The target is a DUF559 domain-containing protein from an unclassified Bacteroides: MNITEVNNNEYTHPAAERLWQMLKDRQVKDLFFFHHCRVGMYTLEFYCPAVYLAVELYNETDSSDIPDAEREEYLEDCYGIRIIRFGRQEVLDEPSHVQNEIVRQVEGRMFCEEEPKPHS

The starting binder is a nanobody, numbered sequentially along its chain: QVQLQESGGGLVQPGGSLRLSCAASGRSISTKPASWFRQAPGKEREFVAVATARHGLTFYADSVQGRFTVSRDDAKNTVYLQMNSLKPEDTAVYYCAILELLRDGNTYYYWGQGTQVTVSS

Here is the predicted structure of the unmutated complex.
Amino acid sequence: MNITEVNNNEYTHPAAERLWQMLKDRQVKDLFFFHHCRVGMYTLEFYCPAVYLAVELYNETDSSDIPDAEREEYLEDCYGIRIIRFGRQEVLDEPSHVQNEIVRQVEGRMFCEEEPKPHS
Amino acid sequence: QVQLQESGGGLVQPGGSLRLSCAASGRSISTKPASWFRQAPGKEREFVAVATARHGLTFYADSVQGRFTVSRDDAKNTVYLQMNSLKPEDTAVYYCAILELLRDGNTYYYWGQGTQVTVSS
Repeated sequence: MNITEVNNNEYTHPAAERLWQMLKDRQVKDLFFFHHCRVGMYTLEFYCPAVYLAVELYNETDSSDIPDAEREEYLEDCYGIRIIRFGRQEVLDEPSHVQNEIVRQVEGRMFCEEEPKPHS
Repeated sequence: QVQLQESGGGLVQPGGSLRLSCAASGRSISTKPASWFRQAPGKEREFVAVATARHGLTFYADSVQGRFTVSRDDAKNTVYLQMNSLKPEDTAVYYCAILELLRDGNTYYYWGQGTQVTVSS
């Protein structure tokens, strides 16, 4: 397994480990998630290619850790990738809520007729 | 309902190359992620590679990264796995898989029958 270390202060943050434990081994709707995926010039923390959904963490105590609208627009427009974000403390304190929201987002993308071509 | 048929397996020496094909019939797979898995004797089936539709994204297991390339030819409804720098530990039955996302929210994997790859001196 190609696991890339998440380097915050030389240690993997417990929230990142908890989130991976929710995603690994096809636990979400029998779909594969991959860790640390390169897409163009960006890297995605956790990614499910089957439904083009990435899951990422942000640090609630760092006011500069906000969504990069340009990055999100590029990934959506060029690759059809949607990013959902959870706070580190949210993952630790409300793991069931986080898991339910990930499942909901995955399921919402499973019902879409794919529009990968200009004719649709 | 999609039917998958793998081909291109065989016996090859270490350091050699093979190209596997997975022909799909019954339905177009051009909008679906297409994956390769493998199963060595006595082991569970493991992920090898996946090609997403139309955006050129590919993902690989660590053990094959840099040596294998997954690709697709949507006009032929076919997925390929180019395997270079083969090692004895690559010996396995290789399976093509297409993920079907059913309207009722269920997931189903269509599997091919497999093709044997043997890497031996």

At the site, the nanobody's CDR2 rests on the target's Phe34, Pro49 and Tyr79, its framework covers the target's Phe32, and CDR3 reaches the target's Lys29–Leu31 loop and Met110. All structures and binding effects here are computed, not measured, and may be mistaken. Each step makes one or more swaps in the working design, the best so far.

Does G56N gain or lose affinity? Prediction: neither. The binder's Gly56, in CDR2, has no steady target contact to lose. The variant's pose is uncertain, and the swap is not kept.

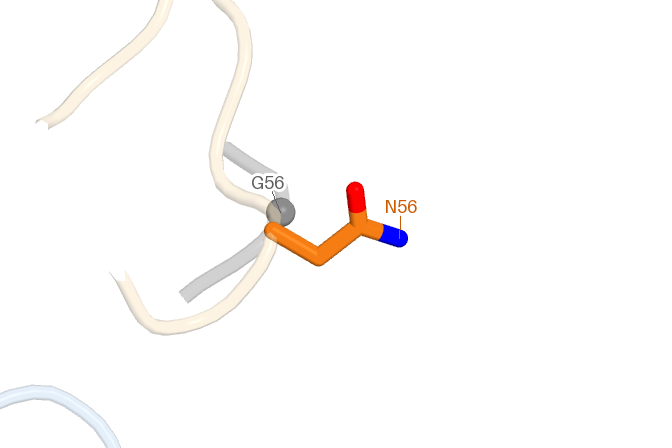
G56N, with no target residue near enough to draw; close-ups show old side chains in gray, new ones in orange and target residues in blue. Dashes in these pictures mark polar contacts in a single prediction; the text counts only contacts that most of the models share.

Does F59L raise, lower or preserve binding? Prediction: it roughly preserves it. The binder's Phe59, in CDR2, lies against the target's Cys37, Tyr47 and Pro49. Leucine is also hydrophobic and may substitute, but cannot be reliably placed. Phenylalanine stays.

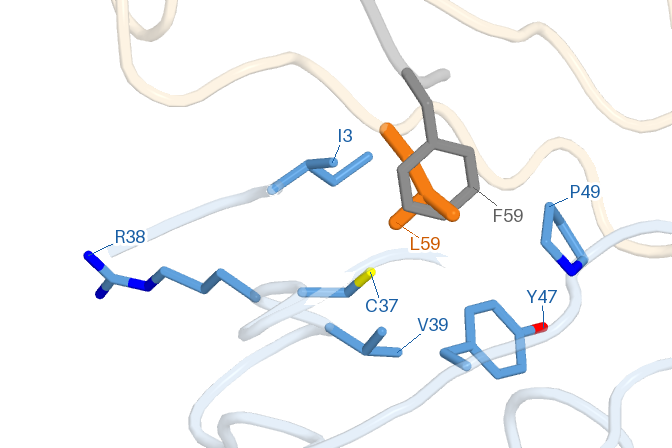
F59L beside the target's Cys37, Tyr47 and Pro49.

Does T31N leave affinity intact? Prediction: yes. Neither side chain at this CDR1 position steadily touches the target, which probably explains the tie. The working design is unchanged.

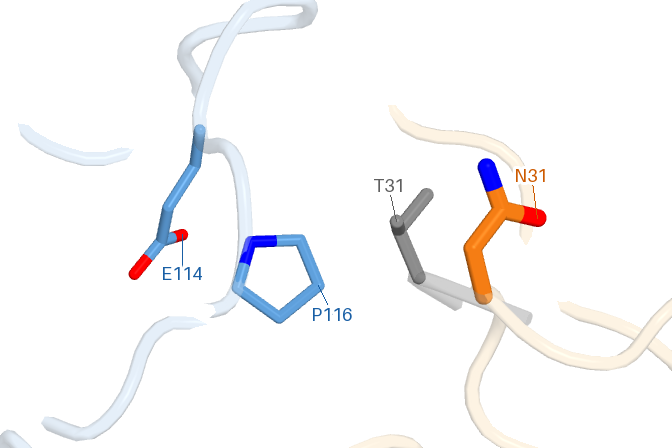
T31N near the target's Glu114 and Pro116.

Is the T31R, R54Y, L99F variant better, worse or tied? Prediction: worse. Binder position 31 has no steady contact, but Arg54 in CDR2 hydrogen-bonds to the target's Pro116 backbone, and Leu99 in CDR3 meets the target's Leu31. Aromatic rings may fit these spots poorly, though no dependable pose confirms it.

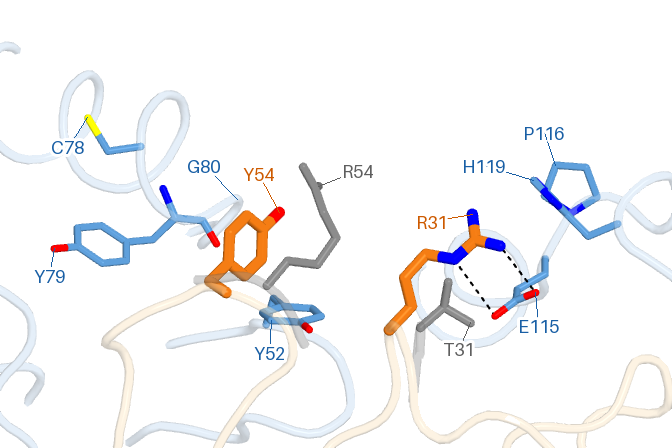
R54Y and T31R near the target's Tyr52, Glu115 and Pro116.

Would P33G, H55A and F59L strengthen the grip? Prediction: no, they weaken it. The binder's Pro33 touches the target's Ala50, and its His55 hydrogen-bonds to the target's Cys78 backbone and leans on Tyr79. All three side chains shrink, plausibly costing packing, although F59L alone ties. The new pose is unresolved.

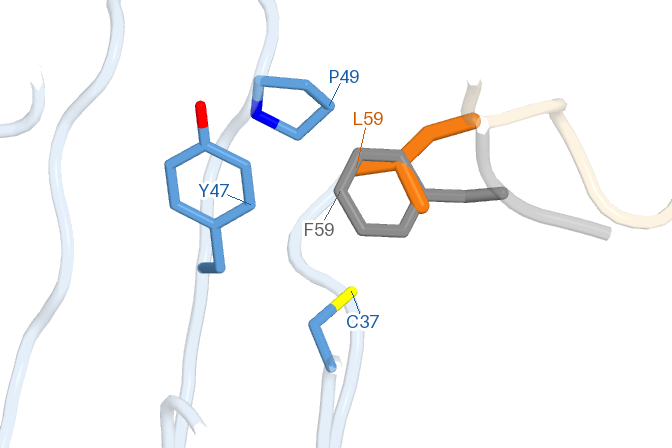
F59L with the target's Cys37, Tyr47 and Pro49.

Do R54K, L57E, D104I and Y109F gain or lose affinity? Prediction: they lose it, with no reliable pose. In CDR2, glutamate puts a charge where leucine meets the target's Val39 and Tyr79. In CDR3, phenylalanine lacks the hydroxyl that bonds to the target's Asp30 backbone. Either could hurt, as could disturbing the binder's Arg54 bond; its Asp104 has no steady contact.

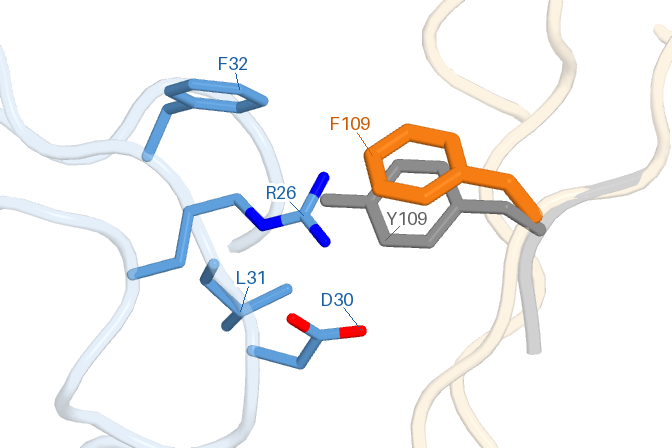
Y109F, laid onto the earlier pose, near the target's Arg26, Asp30 and Phe32.

What does V50L do to binding? Prediction: it raises it. Valine at this CDR2 position touches the target's Phe34, while the longer leucine reaches Pro49, probably filling the hydrophobic patch better. The binder's Thr107 also gains contact with the target's Leu31. V50L joins the working design.

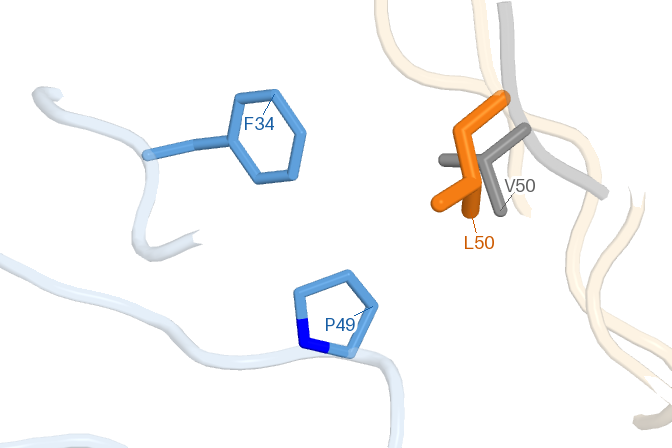
V50L beside the target's Phe34 and Pro49.

Does affinity survive A53M? Prediction: no, it drops. Alanine in CDR2 only grazes the target's Tyr52, whereas methionine packs against it. That added contact does not explain the loss, and alanine stays.

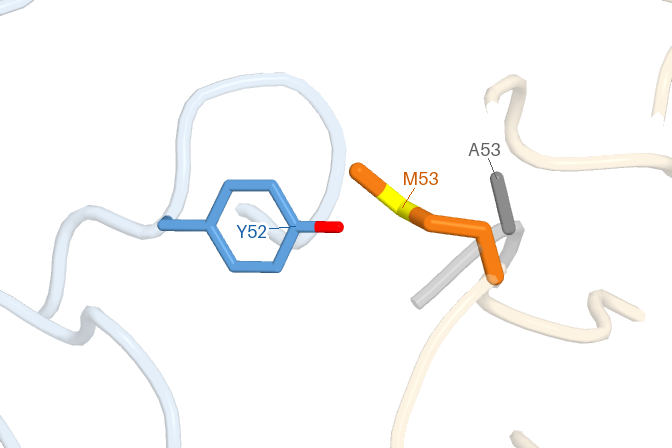
A53M next to the target's Tyr52.

Better, worse or a tie for H55Q, R103K and Y109F? Prediction: worse. At binder position 55, glutamine keeps a bond to the target's Tyr79 backbone, trading the Cys78 bond and Tyr79 packing for contacts with Tyr47 and Tyr52. In CDR3, Lys103 loses arginine's salt bridge, here to the target's Glu115, and Phe109 gives up the Asp30 bond to rest on the target's Arg26 and Phe32. The lost polar contacts may outweigh the gains.

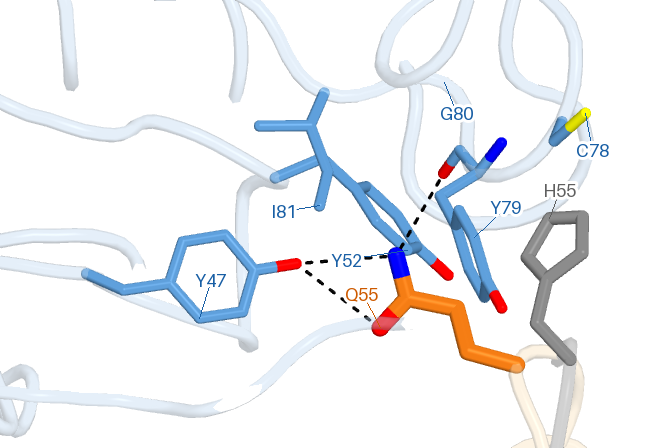
H55Q among the target's Tyr47, Tyr52, Cys78 and Tyr79.

Would L57W tighten the hold? Prediction: no, it weakens it greatly. The binder's Leu57 sits against the target's Val39 and Tyr79. The much larger tryptophan may not fit with the loop as it stands, but the pose is too uncertain to tell. Leucine stays.

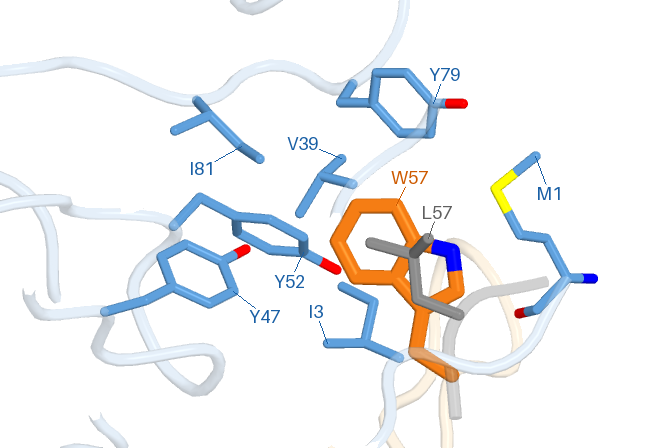
L57W near the target's Val39, Tyr79 and Ile81.

Is affinity gained or lost with T31R, P33T, L50V and H55Y? Prediction: it is about unchanged. In CDR1, Arg31 brushes the target's Glu114, and Thr33, like proline, skims Ala50. The binder's Tyr55 trades backbone hydrogen bonds for packing on the target's Tyr52, Tyr79 and Gly80, while its Val50 loosens the Pro49 contact. Gains and losses may cancel, and nothing is kept.

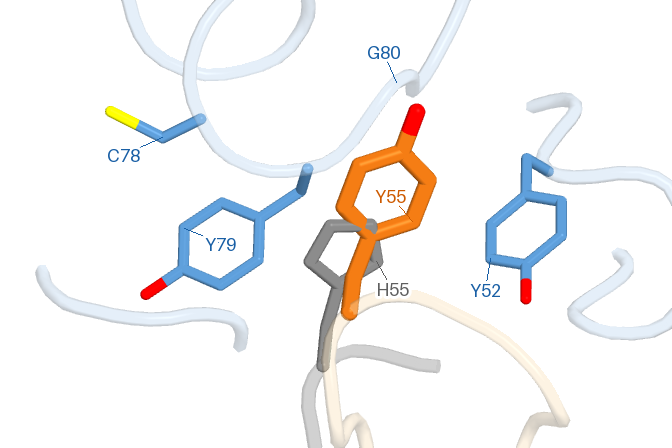
H55Y with the target's Tyr52, Tyr79 and Gly80.

Do P33T, T52P and L57W raise, lower or preserve binding? Prediction: they raise it substantially. The binder's Trp57 keeps leucine's contacts with the target's Val39 and Tyr79 and adds Ile81. Its Pro52 settles on the target's Pro49, which threonine only brushed, and its Thr33 still skims Ala50. Since L57W alone fares badly, context matters: proline may shape CDR2 to accommodate the ring, though no variant isolates it. All three swaps carry forward.

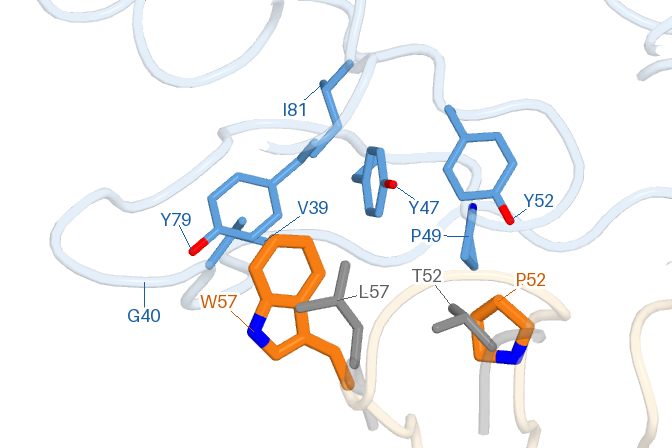
L57W and T52P by the target's Val39, Pro49, Tyr79 and Ile81.

Is affinity intact after R54H, L101V and D104S? Prediction: no, it falls sharply. The binder's Arg54 now lies on the target's Tyr52, its Leu101 meets Met110, and its Asp104 grazes Phe111. Shorter side chains may not reach these partners, but no trustworthy pose emerges.

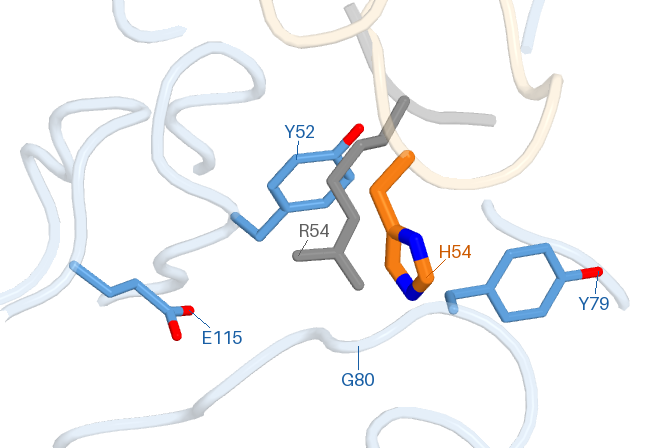
R54H near the target's Tyr52, Tyr79 and Glu115.

How do T31R, H55Y, G56N and T107N rank: better, worse or tied? Prediction: better. The binder's Tyr55 loses histidine's backbone bond but packs on the target's Tyr52, Tyr79 and Gly80. Its Arg31 and Asn56 newly brush the target's Glu113 and Met1, and Asn107 keeps threonine's bond to the Lys29 backbone.

The pose also shifts. The binder's Trp57 gains the target's Met1, Ile3 and Pro49, while some packing on Phe32, Phe34 and Pro49 by other binder residues disappears. Reaching the target's N-terminus may explain the improvement, though no single swap can claim it. All four are kept.

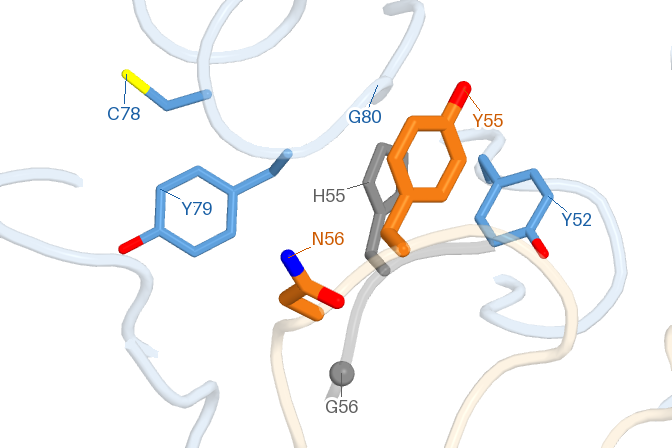
H55Y and G56N near the target's Tyr52, Tyr79 and Gly80.

Would L101I, R103Y and Y109E strengthen the grip? Prediction: no, it becomes far weaker, and the pose is uncertain. In CDR3, Leu101 covers the target's Met110 and Phe111, Arg103 lies on Phe111, and Tyr109 on Arg26 and Phe32. Changed shapes may spoil that packing, and glutamate would put a charge near the target's Asp30.

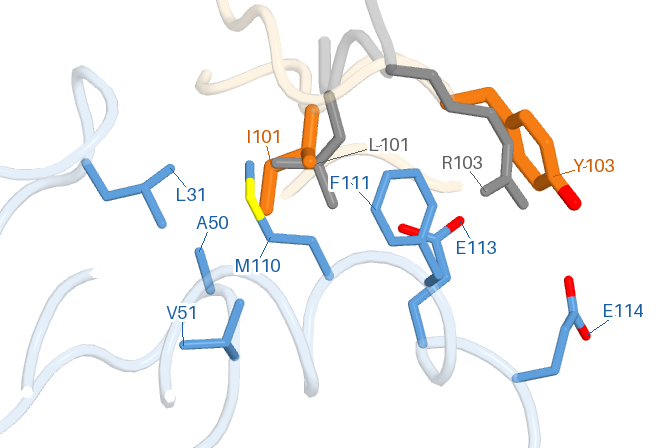
R103Y and L101I near the target's Leu31, Met110 and Phe111.

Do Y55H, W57L and N107P gain or lose affinity? Prediction: they lose a great deal. The binder's His55 still meets the target's Tyr52 and Tyr79, but its Leu57 reaches only Val39 and Tyr79, and Pro107 touches Lys29 without a hydrogen bond. The pose shifts, restoring older packing but breaking the backbone bonds from the binder's Thr58 to the target's Met1 and Ile3, a plausible source of the loss.

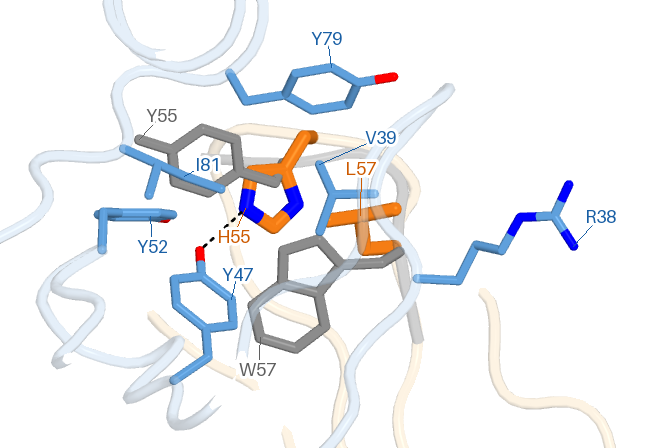
W57L and Y55H, with the old binder laid onto the new pose, near the target's Val39, Tyr52 and Tyr79.

What happens to binding with R31N, T33I, T58G and Y109L? Prediction: it is much lower, with no dependable pose. The CDR1 positions touch the target only lightly. Glycine could loosen the binder's backbone where Thr58 pairs with the target's Met1 and Ile3, and leucine removes the ring resting on the target's Arg26 and Phe32. The causes cannot be separated.

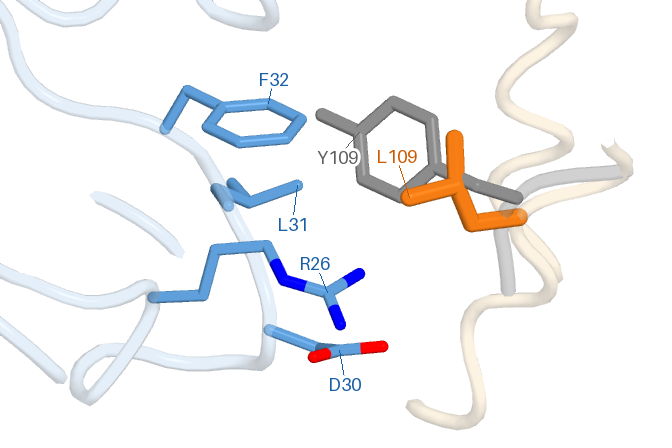
Y109L beside the target's Arg26, Asp30 and Phe32.

The best design carries T31R, P33T, V50L, T52P, H55Y, G56N, L57W and T107N, and is predicted to bind far better than the start, with a confidently modelled interface: QVQLQESGGGLVQPGGSLRLSCAASGRSISRKTASWFRQAPGKEREFVALAPARYNWTFYADSVQGRFTVSRDDAKNTVYLQMNSLKPEDTAVYYCAILELLRDGNNYYYWGQGTQVTVSS

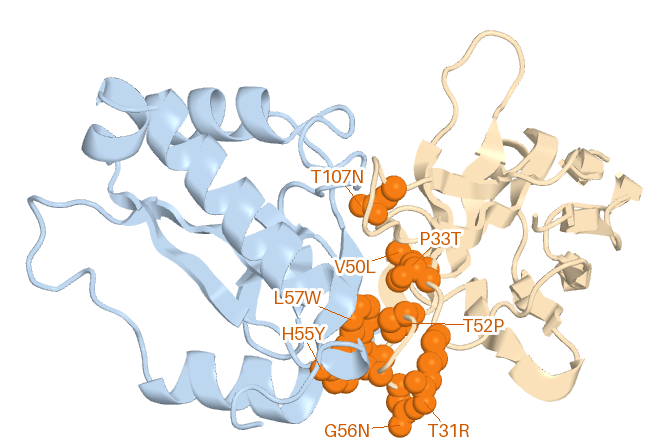
The final complex, with the target pale blue, the binder pale orange and side chains that differ from the start as orange spheres.

For this target, the predictions favor a hydrophobic, aromatic CDR2. Leucine at binder position 50, the only gain isolated by a single swap, meets the target's Pro49. Tyrosine at 55 and tryptophan at 57 cover the target's Tyr52 and Tyr79, though tryptophan succeeds only alongside Thr33 and Pro52. The binder's Thr58, Tyr60 and Asp62 pair backbones with the target's N-terminal strand, its Phe59 packs there too, and Asp62 forms a salt bridge with the target's Arg38. In CDR3, the favored design keeps leucines at 99 and 101 for the target's Leu31 and Met110, arginine at 103 against Phe111, a hydrogen-bond donor at 107 for the Lys29 backbone, and tyrosine at 109.

The predictions argue against methionine at binder position 53 and tryptophan at 57 without its companion swaps. Less certainly, because these come only in combinations, they disfavor replacing the binder's Arg54, Thr58, Leu101, Arg103 or Tyr109, or putting a charge at 57.